Designing a minibinder against a Pseudomonas DUF3757 protein

The target was a DUF3757 domain-containing protein from Pseudomonas.

Target sequence: MHKLLILSAFTTLAYAGGALADSCPNASDITQKPMGQGFAYTAPGGWSGDNPVADEGDIKSFKFTAVKLNTEVALCDFEGSGPMAGARLALREAKTPDQGDWKDGFCKSGSNNPQDCTFK

Starting binder sequence: QSLSDLYEPESIEAFVQFLYEKFFKAKAAGDKKLMRQLKKKARKLLKVAQNDPELVEMIKEVLNN

Predicted structure:
């Protein structure tokens, strides 16, 4: 009897855990386009939302604050400085809570880090 | 309470309701700087809401106070 068992093999399958859970986009990855009034916001992964009262400079102040998961849509909330500054970016996909302080499909982030609220 | 927490994604009605609530809270608190800032937002909203008489009336109530 020996401990020479093959410990190896498939065990070192390179862990690719990052591909298993999602989070909201980083605020720095949000881009804007003018619309008739205000701005349209998009981010990688198909996230989009509009703010008809936004100012051009608001985007520089955006910070992630929360996620809300409804049955068919995920909503990523970003607050900006100043009144009515911010964006709610939507992705029309069914997601379920993963890690974070989830309550009824809602997760707040006090650190402004999207990784505080993961989903899949 | 931030704009992004109130309602479904960005309907004009949601923005007008948020504006209205925020303005009259600011008025009750005597926050004249915030009232003035919200009136600037109200003028922007008026341009996109002009086809809805109920929303226009709410926005004008903000502008006239």
């Amino acid at each position: 009897m020996h401990k020479l068992l093959i410990l190896s093999a498939f065990t070192t399958l390179a862990y690719a855990g990052g591909a298993l859970a999602d989070s909201c986009p980083n605020a720095s990855d949000i881009t804007q386009k003018p619309m008739g009034q205000g701005f349209a916001y998009t981010a990688p992964g198909g996230w989009s939302g509009d703010n008809p009262v936004a100012d051009e400079g608001d985007i520089k102040s955006f910070k992630f604050t929360a996620v809300k998961l409804n049955t068919e849509v995920a909503l990523c909330d970003f607050e900006g400085s100043g009144p009515m500054a911010g964006a709610r970016l939507a992705l029309r996909e069914a997601k379920t809570p993963d890690q974070g302080d989830w309550k009824d499909g809602f997760c707040k982030s006090g650190s402004n880090n999207p990784q505080d609220c993961t989903f899949k | 309470q931030s704009l992004s927490d109130l309602y479904e994604p960005e309907s004009i009605e949601a923005f007008v309701q948020f504006l209205y609530e925020k303005f009259f809270k600011a008025k009750a608190a005597g926050d004249k700087k915030l009232m003035r800032q919200l009136k600037k937002k109200a003028r922007k909203l008026l341009k996109v809401a002009q086809n809805d008489p109920e929303l226009v009336e709410m926005i004008k109530e903000v502008l006239n106070n």

All structures and outcomes described here were predicted by computation, and none was measured in an experiment.

The first mutant carried Leu45→Arg in the binder's second helix, and it ranked far lower than the starting design. Leu45 had rested against target Val53, whereas with arginine the binder could not be placed reliably on the target. A long, charged side chain was probably a poor substitute in this nonpolar contact. The starting design remained the current lead.

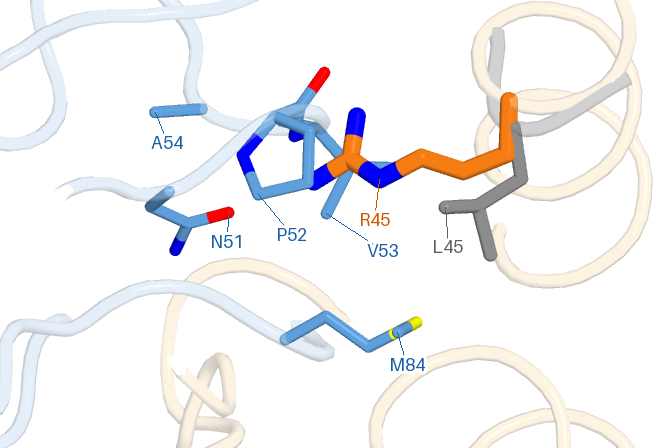
Leu45→Arg, with the old side chain in gray, the new one in orange and target residues, including Pro52, Val53 and Met84, in blue. Throughout, dashed lines are the polar contacts of just the one model drawn; the text follows the consensus of the predictions, so the two can differ.

Leu3→Asp in the binder's N-terminal loop, together with Leu34→Ala in its second helix, gave a much poorer predicted binder. The leucines had packed against target Met84 and Pro83, respectively. Neither new residue held a lasting contact, and the binder shifted. Lost hydrophobic packing was a likely cause, although the two effects could not be separated.

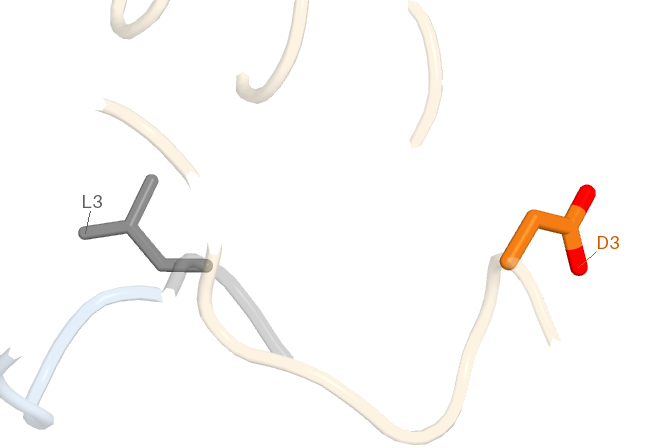
Leu3→Asp, with no target residue near enough to be drawn.

With Glu8→Lys in the loop and Ile12→Met in the first helix, the binder came out behind in the prediction. Position 8 only grazed target Arg88 with either charge, while methionine lost the contact that isoleucine had made with target Pro52. The pose moved, separating binder Glu10 from target Arg88 and binder Lys47 from target Gln37.

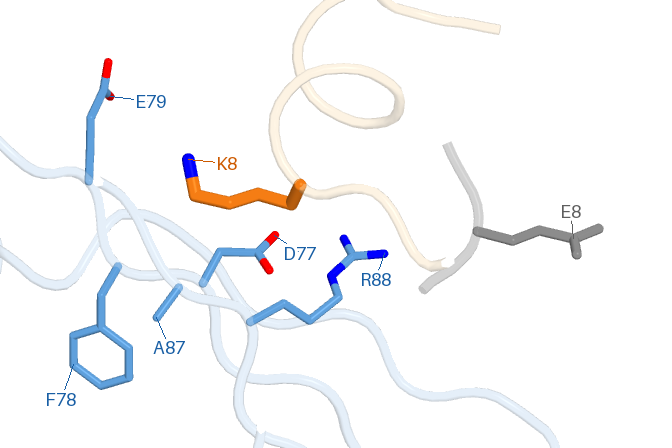
Glu8→Lys near target Asp77, Glu79 and Arg88.

The second-helix replacements Gln37→Glu and Lys41→Glu were predicted to be strongly deleterious. Binder Lys41 had formed a salt bridge with target Asp55, hydrogen-bonded to the backbone of target Val53 and lain against both Val53 and Met84. Glutamate kept only the Met84 contact and brought a negative charge close to Asp55, which suggested that attraction had become repulsion. Binder position 37 also lost most of its contact with target Pro83.

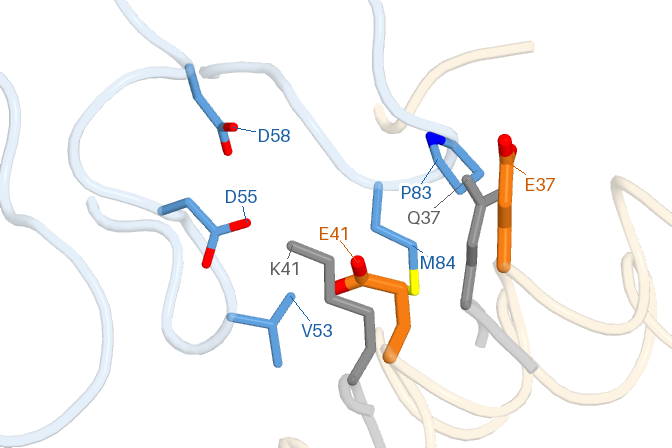
Lys41→Glu and Gln37→Glu with target Val53, Asp55, Pro83 and Met84.

On its own, Gln37→Met in the binder was predicted to be neutral. Methionine lay against target Pro83 as glutamine had, while binder Phe15 lost its contact with target Met84. Simply making position 37 less polar appeared to offer no net gain, and the replacement was not kept.

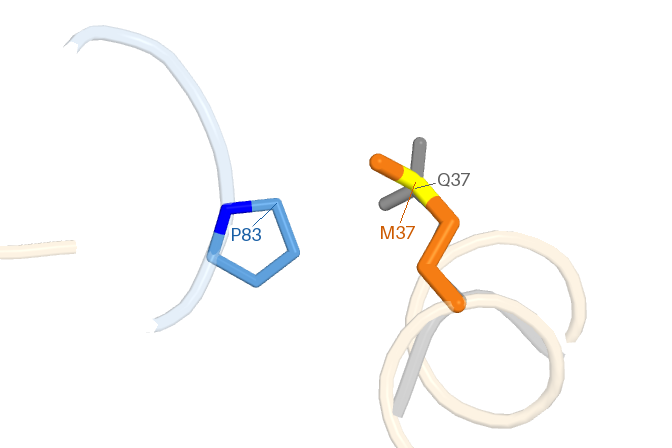
Binder Gln37→Met beside target Pro83.

A mutant combining Phe18→Arg in the first helix with Gln37→Tyr in the second ranked higher and became the current lead. Arg18 preserved the packing against target Met84. Tyr37 reached both Pro83 and Met84 of the target and hydrogen-bonded to the Met84 backbone, as suits a broad ring tipped with a hydroxyl. The pose also shifted, bringing binder Lys22 onto target Pro83 and binder Tyr7 onto target Asn70. Tyrosine was a plausible contributor, but neither replacement was tested alone.

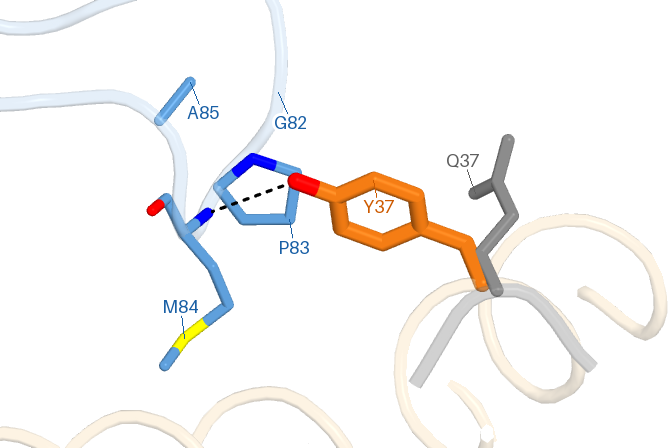
Binder Gln37→Tyr beside target Gly82, Pro83, Met84 and Ala85.

Adding Lys44→Gly in the second helix produced a better predicted binder, and it was carried forward. Lysine had contacted target Gln37 and Val53 and formed a salt bridge with target Asp55, whereas glycine merely brushed that glutamine. Binder Tyr37 left target Met84 to pack and hydrogen-bond with Asp55, and binder Lys22 gained contact with Met84. Removing the lysine may have let its neighbors settle differently, but the contacts did not clearly explain the gain.

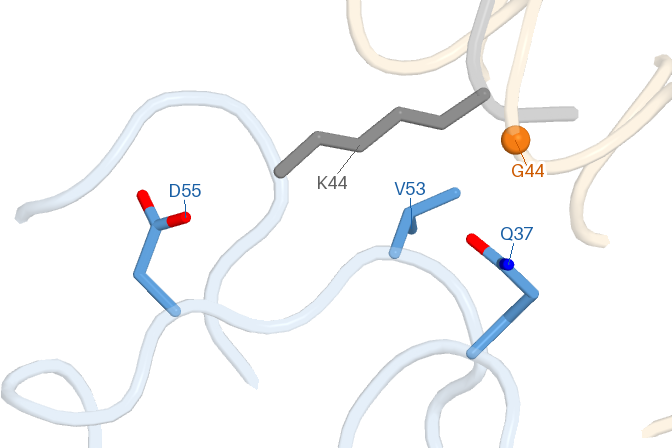
Lys44→Gly with target Gln37, Val53 and Asp55.

Glu8→Arg in the loop and Lys22→Arg in the first helix together ranked far worse than the current lead. Arg22 gained a hydrogen bond to the backbone of target Pro83 but gave up packing on target Met84. As the binder shifted, its residues 5, 6 and 8 lost their backbone hydrogen bonds to target Arg88. Loosening this loop may have outweighed the gains, which included a salt bridge from binder Arg18 to target Glu79.

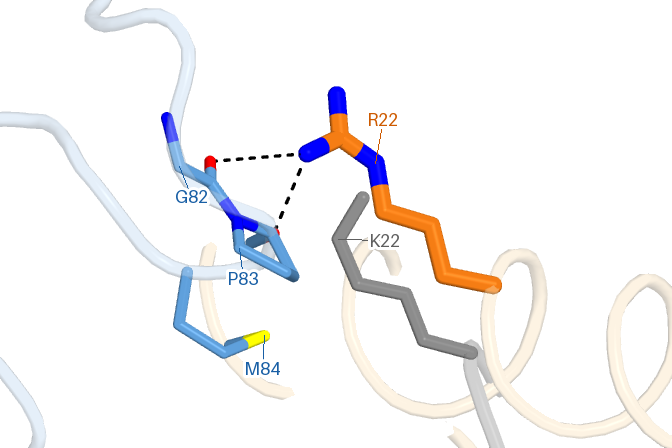
Lys22→Arg beside target Gly82, Pro83 and Met84.

The next mutant joined Leu6→Glu in the loop with Ala14→Tyr and Arg18→Ala in the first helix, and it came out ahead in the prediction. Ala14 had lacked a stable partner, but tyrosine reached target Asp77 and Arg88. Ala18 kept only a glancing contact with target Met84, and binder position 6 lost its backbone hydrogen bond to Arg88. In the shifted pose, binder Tyr7 moved from target Lys68 and Asn70 to target Met35 and Gln37. Positions 14 and 18 lie about a helical turn apart, so moving bulk from one to the other may have improved the fit. All three replacements entered the current lead.

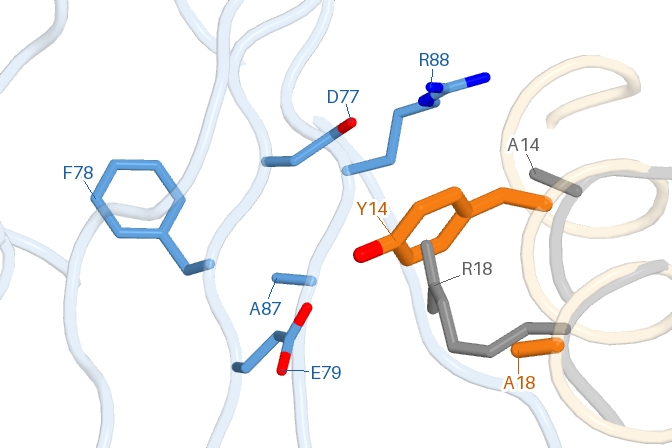
Ala14→Tyr and Arg18→Ala with target Asp77, Glu79 and Arg88.

Ser11→His and Phe15→Lys in the first helix, with Val48→Ser in the second, made a far poorer predicted binder. His11 lost serine's hydrogen bond to the backbone of target Asp50, and Ser48 lost valine's packing on target Pro52. Binder Phe15 had nestled among target Asn51, Met84, Gly86 and Ala87, while lysine reached only Asn51 and Pro52. A flexible, charged chain probably filled that space less well than a ring, though any of the three changes could have mattered.

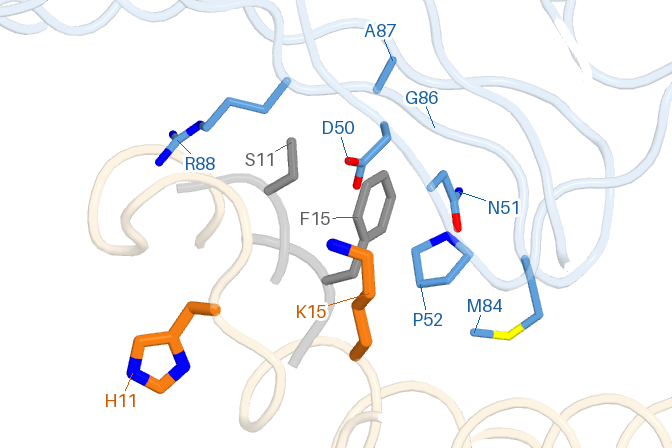
Phe15→Lys and Ser11→His with target Asp50, Asn51, Pro52 and Met84.

The pair Glu8→Ala and Phe15→Tyr ranked lower. Ala8 retained a backbone hydrogen bond to target Asp50 but lost glutamate's hydrogen bond to target Ser48 and salt bridge with target Arg92. Tyr15 added hydrogen bonds to the backbone of target Gly86 and Ala87, while binder Glu10 and Tyr14 came away from target Leu75 and Asp77, respectively. The new bonds apparently did not repay these losses.

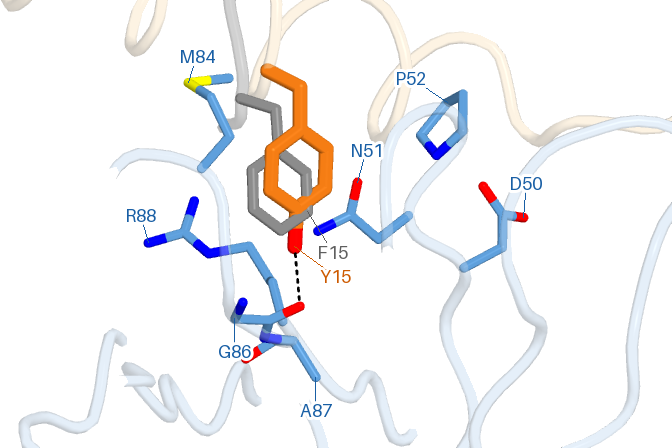
Phe15→Tyr among target Asn51, Met84, Gly86 and Ala87.

Introducing Glu10→Arg in the first helix and Leu45→Lys in the second left the binder far behind in the prediction. Glu10 had lain against target Leu75 and paired with target Arg92, and Leu45 had covered target Pro52 and Val53. Neither new residue found a steady partner, and the binder adopted a different pose. Both the charge reversal and the charge placed on a nonpolar patch were plausible causes, the latter echoing Leu45→Arg.

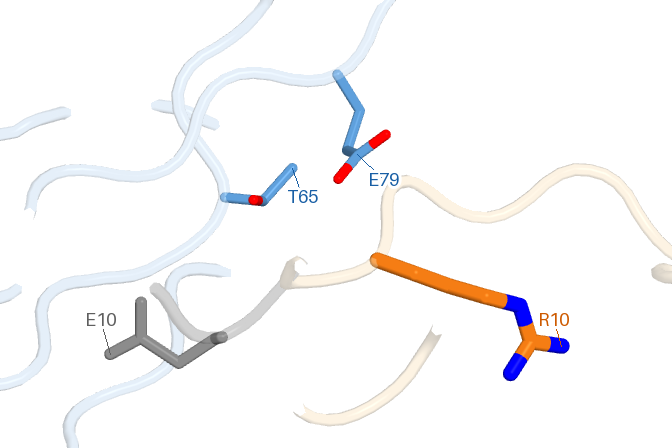
Glu10→Arg with target Thr65 and Glu79.

Glu8→Ser, Tyr14→Ala and Tyr37→Glu, spread over the binder's loop and both helices, were predicted to be highly deleterious. Serine kept the backbone bond to target Asp50 but not the links to target Ser48 and Arg92. Alanine gave up the packing on target Asp77 and Arg88, and Glu37 touched target Pro83 without reaching Met84. Binder Lys22 and Leu34 also lost hold of that proline, so the decline probably reflected thinner contact in several places.

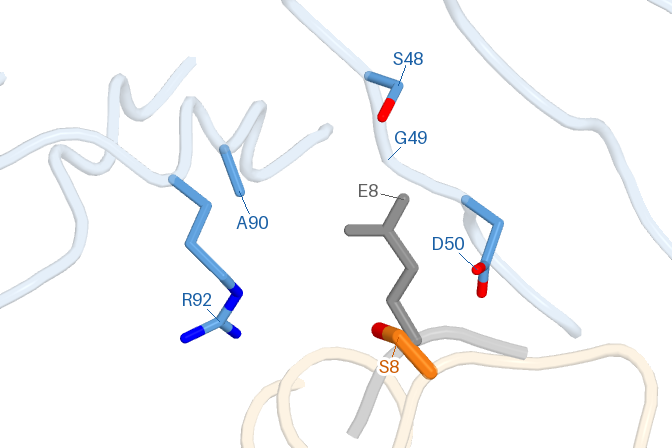
Glu8→Ser near target Ser48, Asp50 and Arg92.

The single replacement Val48→Leu, in the binder's second helix, ranked worse. Both side chains sat against target Pro52, so the contacts did not explain the difference. The smaller valine may simply have fitted the available space better.

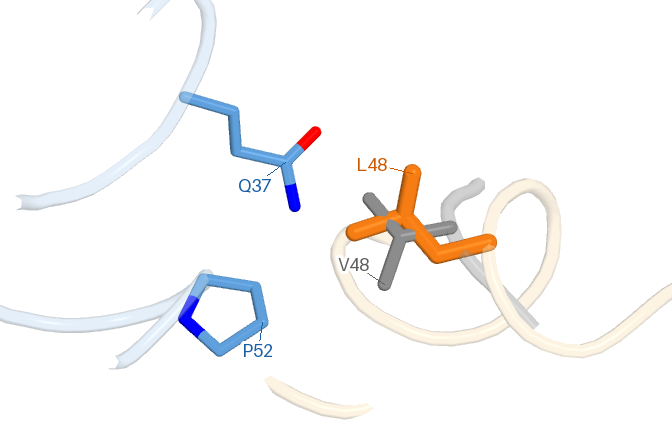
Val48→Leu with target Gln37 and Pro52.

A mutant bearing Ser11→Leu in the first helix and Lys41→Tyr in the second ranked much lower. Leucine spread over target Gly49, Asp50 and Arg88 but lost serine's hydrogen bond, and nearby binder Glu8 lost its bonds to target Ser48 and Asp50. Tyr41 packed broadly and hydrogen-bonded to target Asp55, yet lacked lysine's salt bridge and its bond to the target Val53 backbone. Extra packing seemed a poor exchange for these polar interactions.

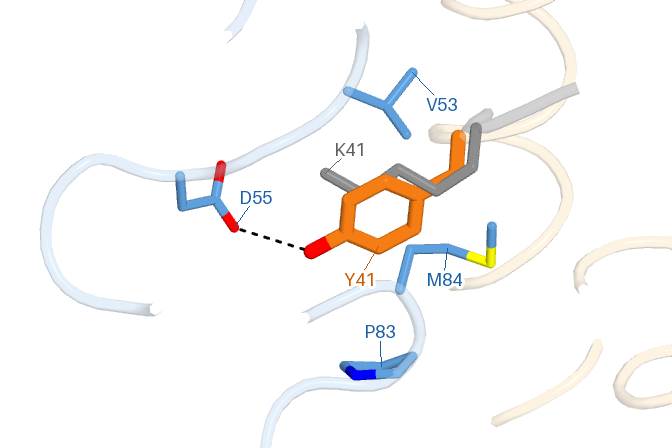
Lys41→Tyr with target Val53, Asp55, Pro83 and Met84.

Together, Tyr7→His in the loop and Lys22→Leu and Lys41→Ala in the helices yielded a much poorer predicted binder. Tyr7 had contacted target Met35, Gln37, Asp50 and Pro52, Lys22 had hydrogen-bonded to the backbone of target Pro83, and Lys41 had engaged target Val53, Asp55 and Met84. No dependable pose emerged, so the new contacts were unknown. Altering three separate attachment points may have left too little to orient the binder.

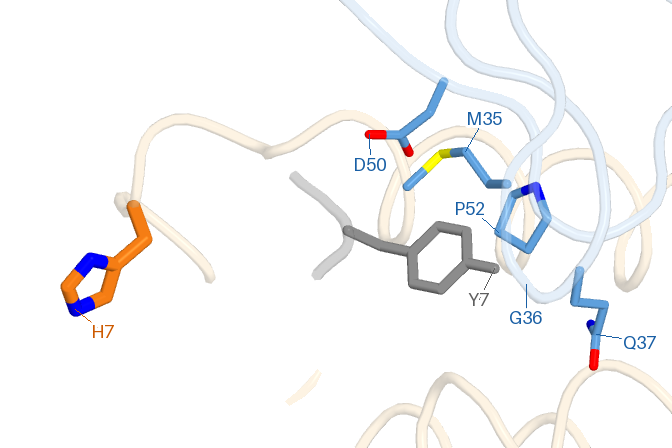
Tyr7→His with target Met35, Gln37, Asp50 and Pro52.

Glu6→Met in the loop, combined with Leu38→Phe and Leu45→Gln in the second helix, was predicted to be deleterious. Position 6 stayed at the fringe of the interface, and Phe38 added target Pro83 to leucine's contact with target Met84. Gln45 still touched target Val53 but exchanged packing on target Pro52 for a hydrogen bond to its backbone. The binder took a different pose. This result was consistent with a preference for a nonpolar residue at binder position 45, without isolating it.

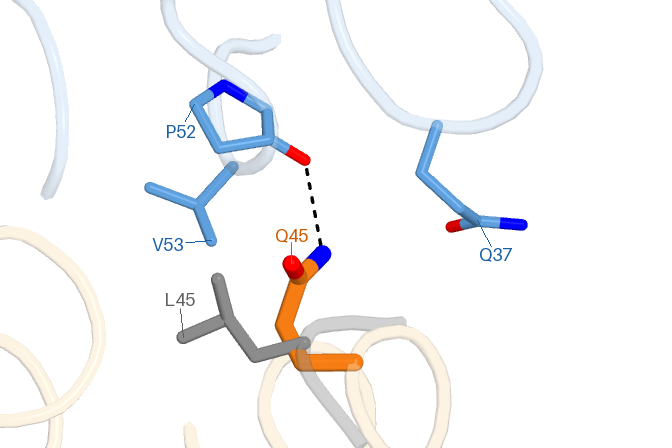
Leu45→Gln with target Gln37, Pro52 and Val53.

The best design overall carried Leu6→Glu, Ala14→Tyr, Phe18→Ala (by way of arginine), Gln37→Tyr and Lys44→Gly. It ranked far higher than the starting binder, and its interface was predicted with confidence.

Final binder sequence: QSLSDEYEPESIEYFVQALYEKFFKAKAAGDKKLMRYLKKKARGLLKVAQNDPELVEMIKEVLNN

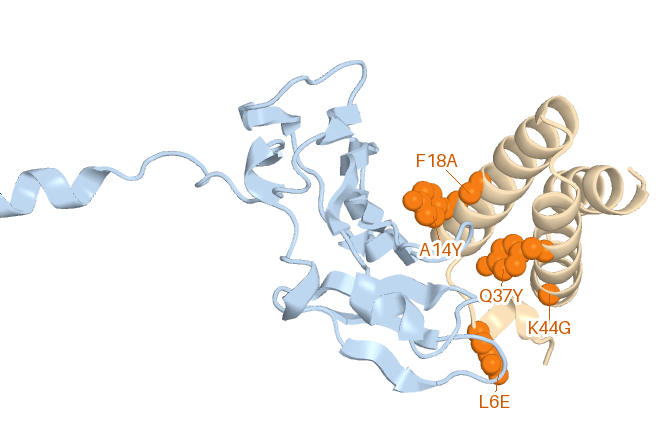
The whole final complex, with the target in pale blue, the binder in pale orange and the side chains that differ from the start as orange spheres.

For this target, the predictions favored covering two nonpolar patches. Target Pro52 and Val53 took binder Leu45, with binder Val48 also on the proline, and single replacements supported both choices. Target Pro83 and Met84 were covered by the aromatic and aliphatic side chains of binder Phe15, Leu19, Leu34, Tyr37 and Leu38. Binder Tyr7 and Tyr14 extended the packing toward target Met35 and Arg88, respectively, while small residues sufficed at binder positions 18 and 44.

Around these patches, the predictions favored matched polar groups, although that evidence came from combined replacements. These were binder Lys41 facing target Asp55, binder Glu8 and Glu10 facing target Arg92, and binder Ser11 and Lys22 bonding to the target backbone at Asp50 and Pro83, respectively. The changes to avoid in the binder were a charged or polar residue at position 45, leucine at 48, loss of the charges at 8, 10 and 41, added bulk at 11, and removal of the aromatic rings at 14, 15 and 37.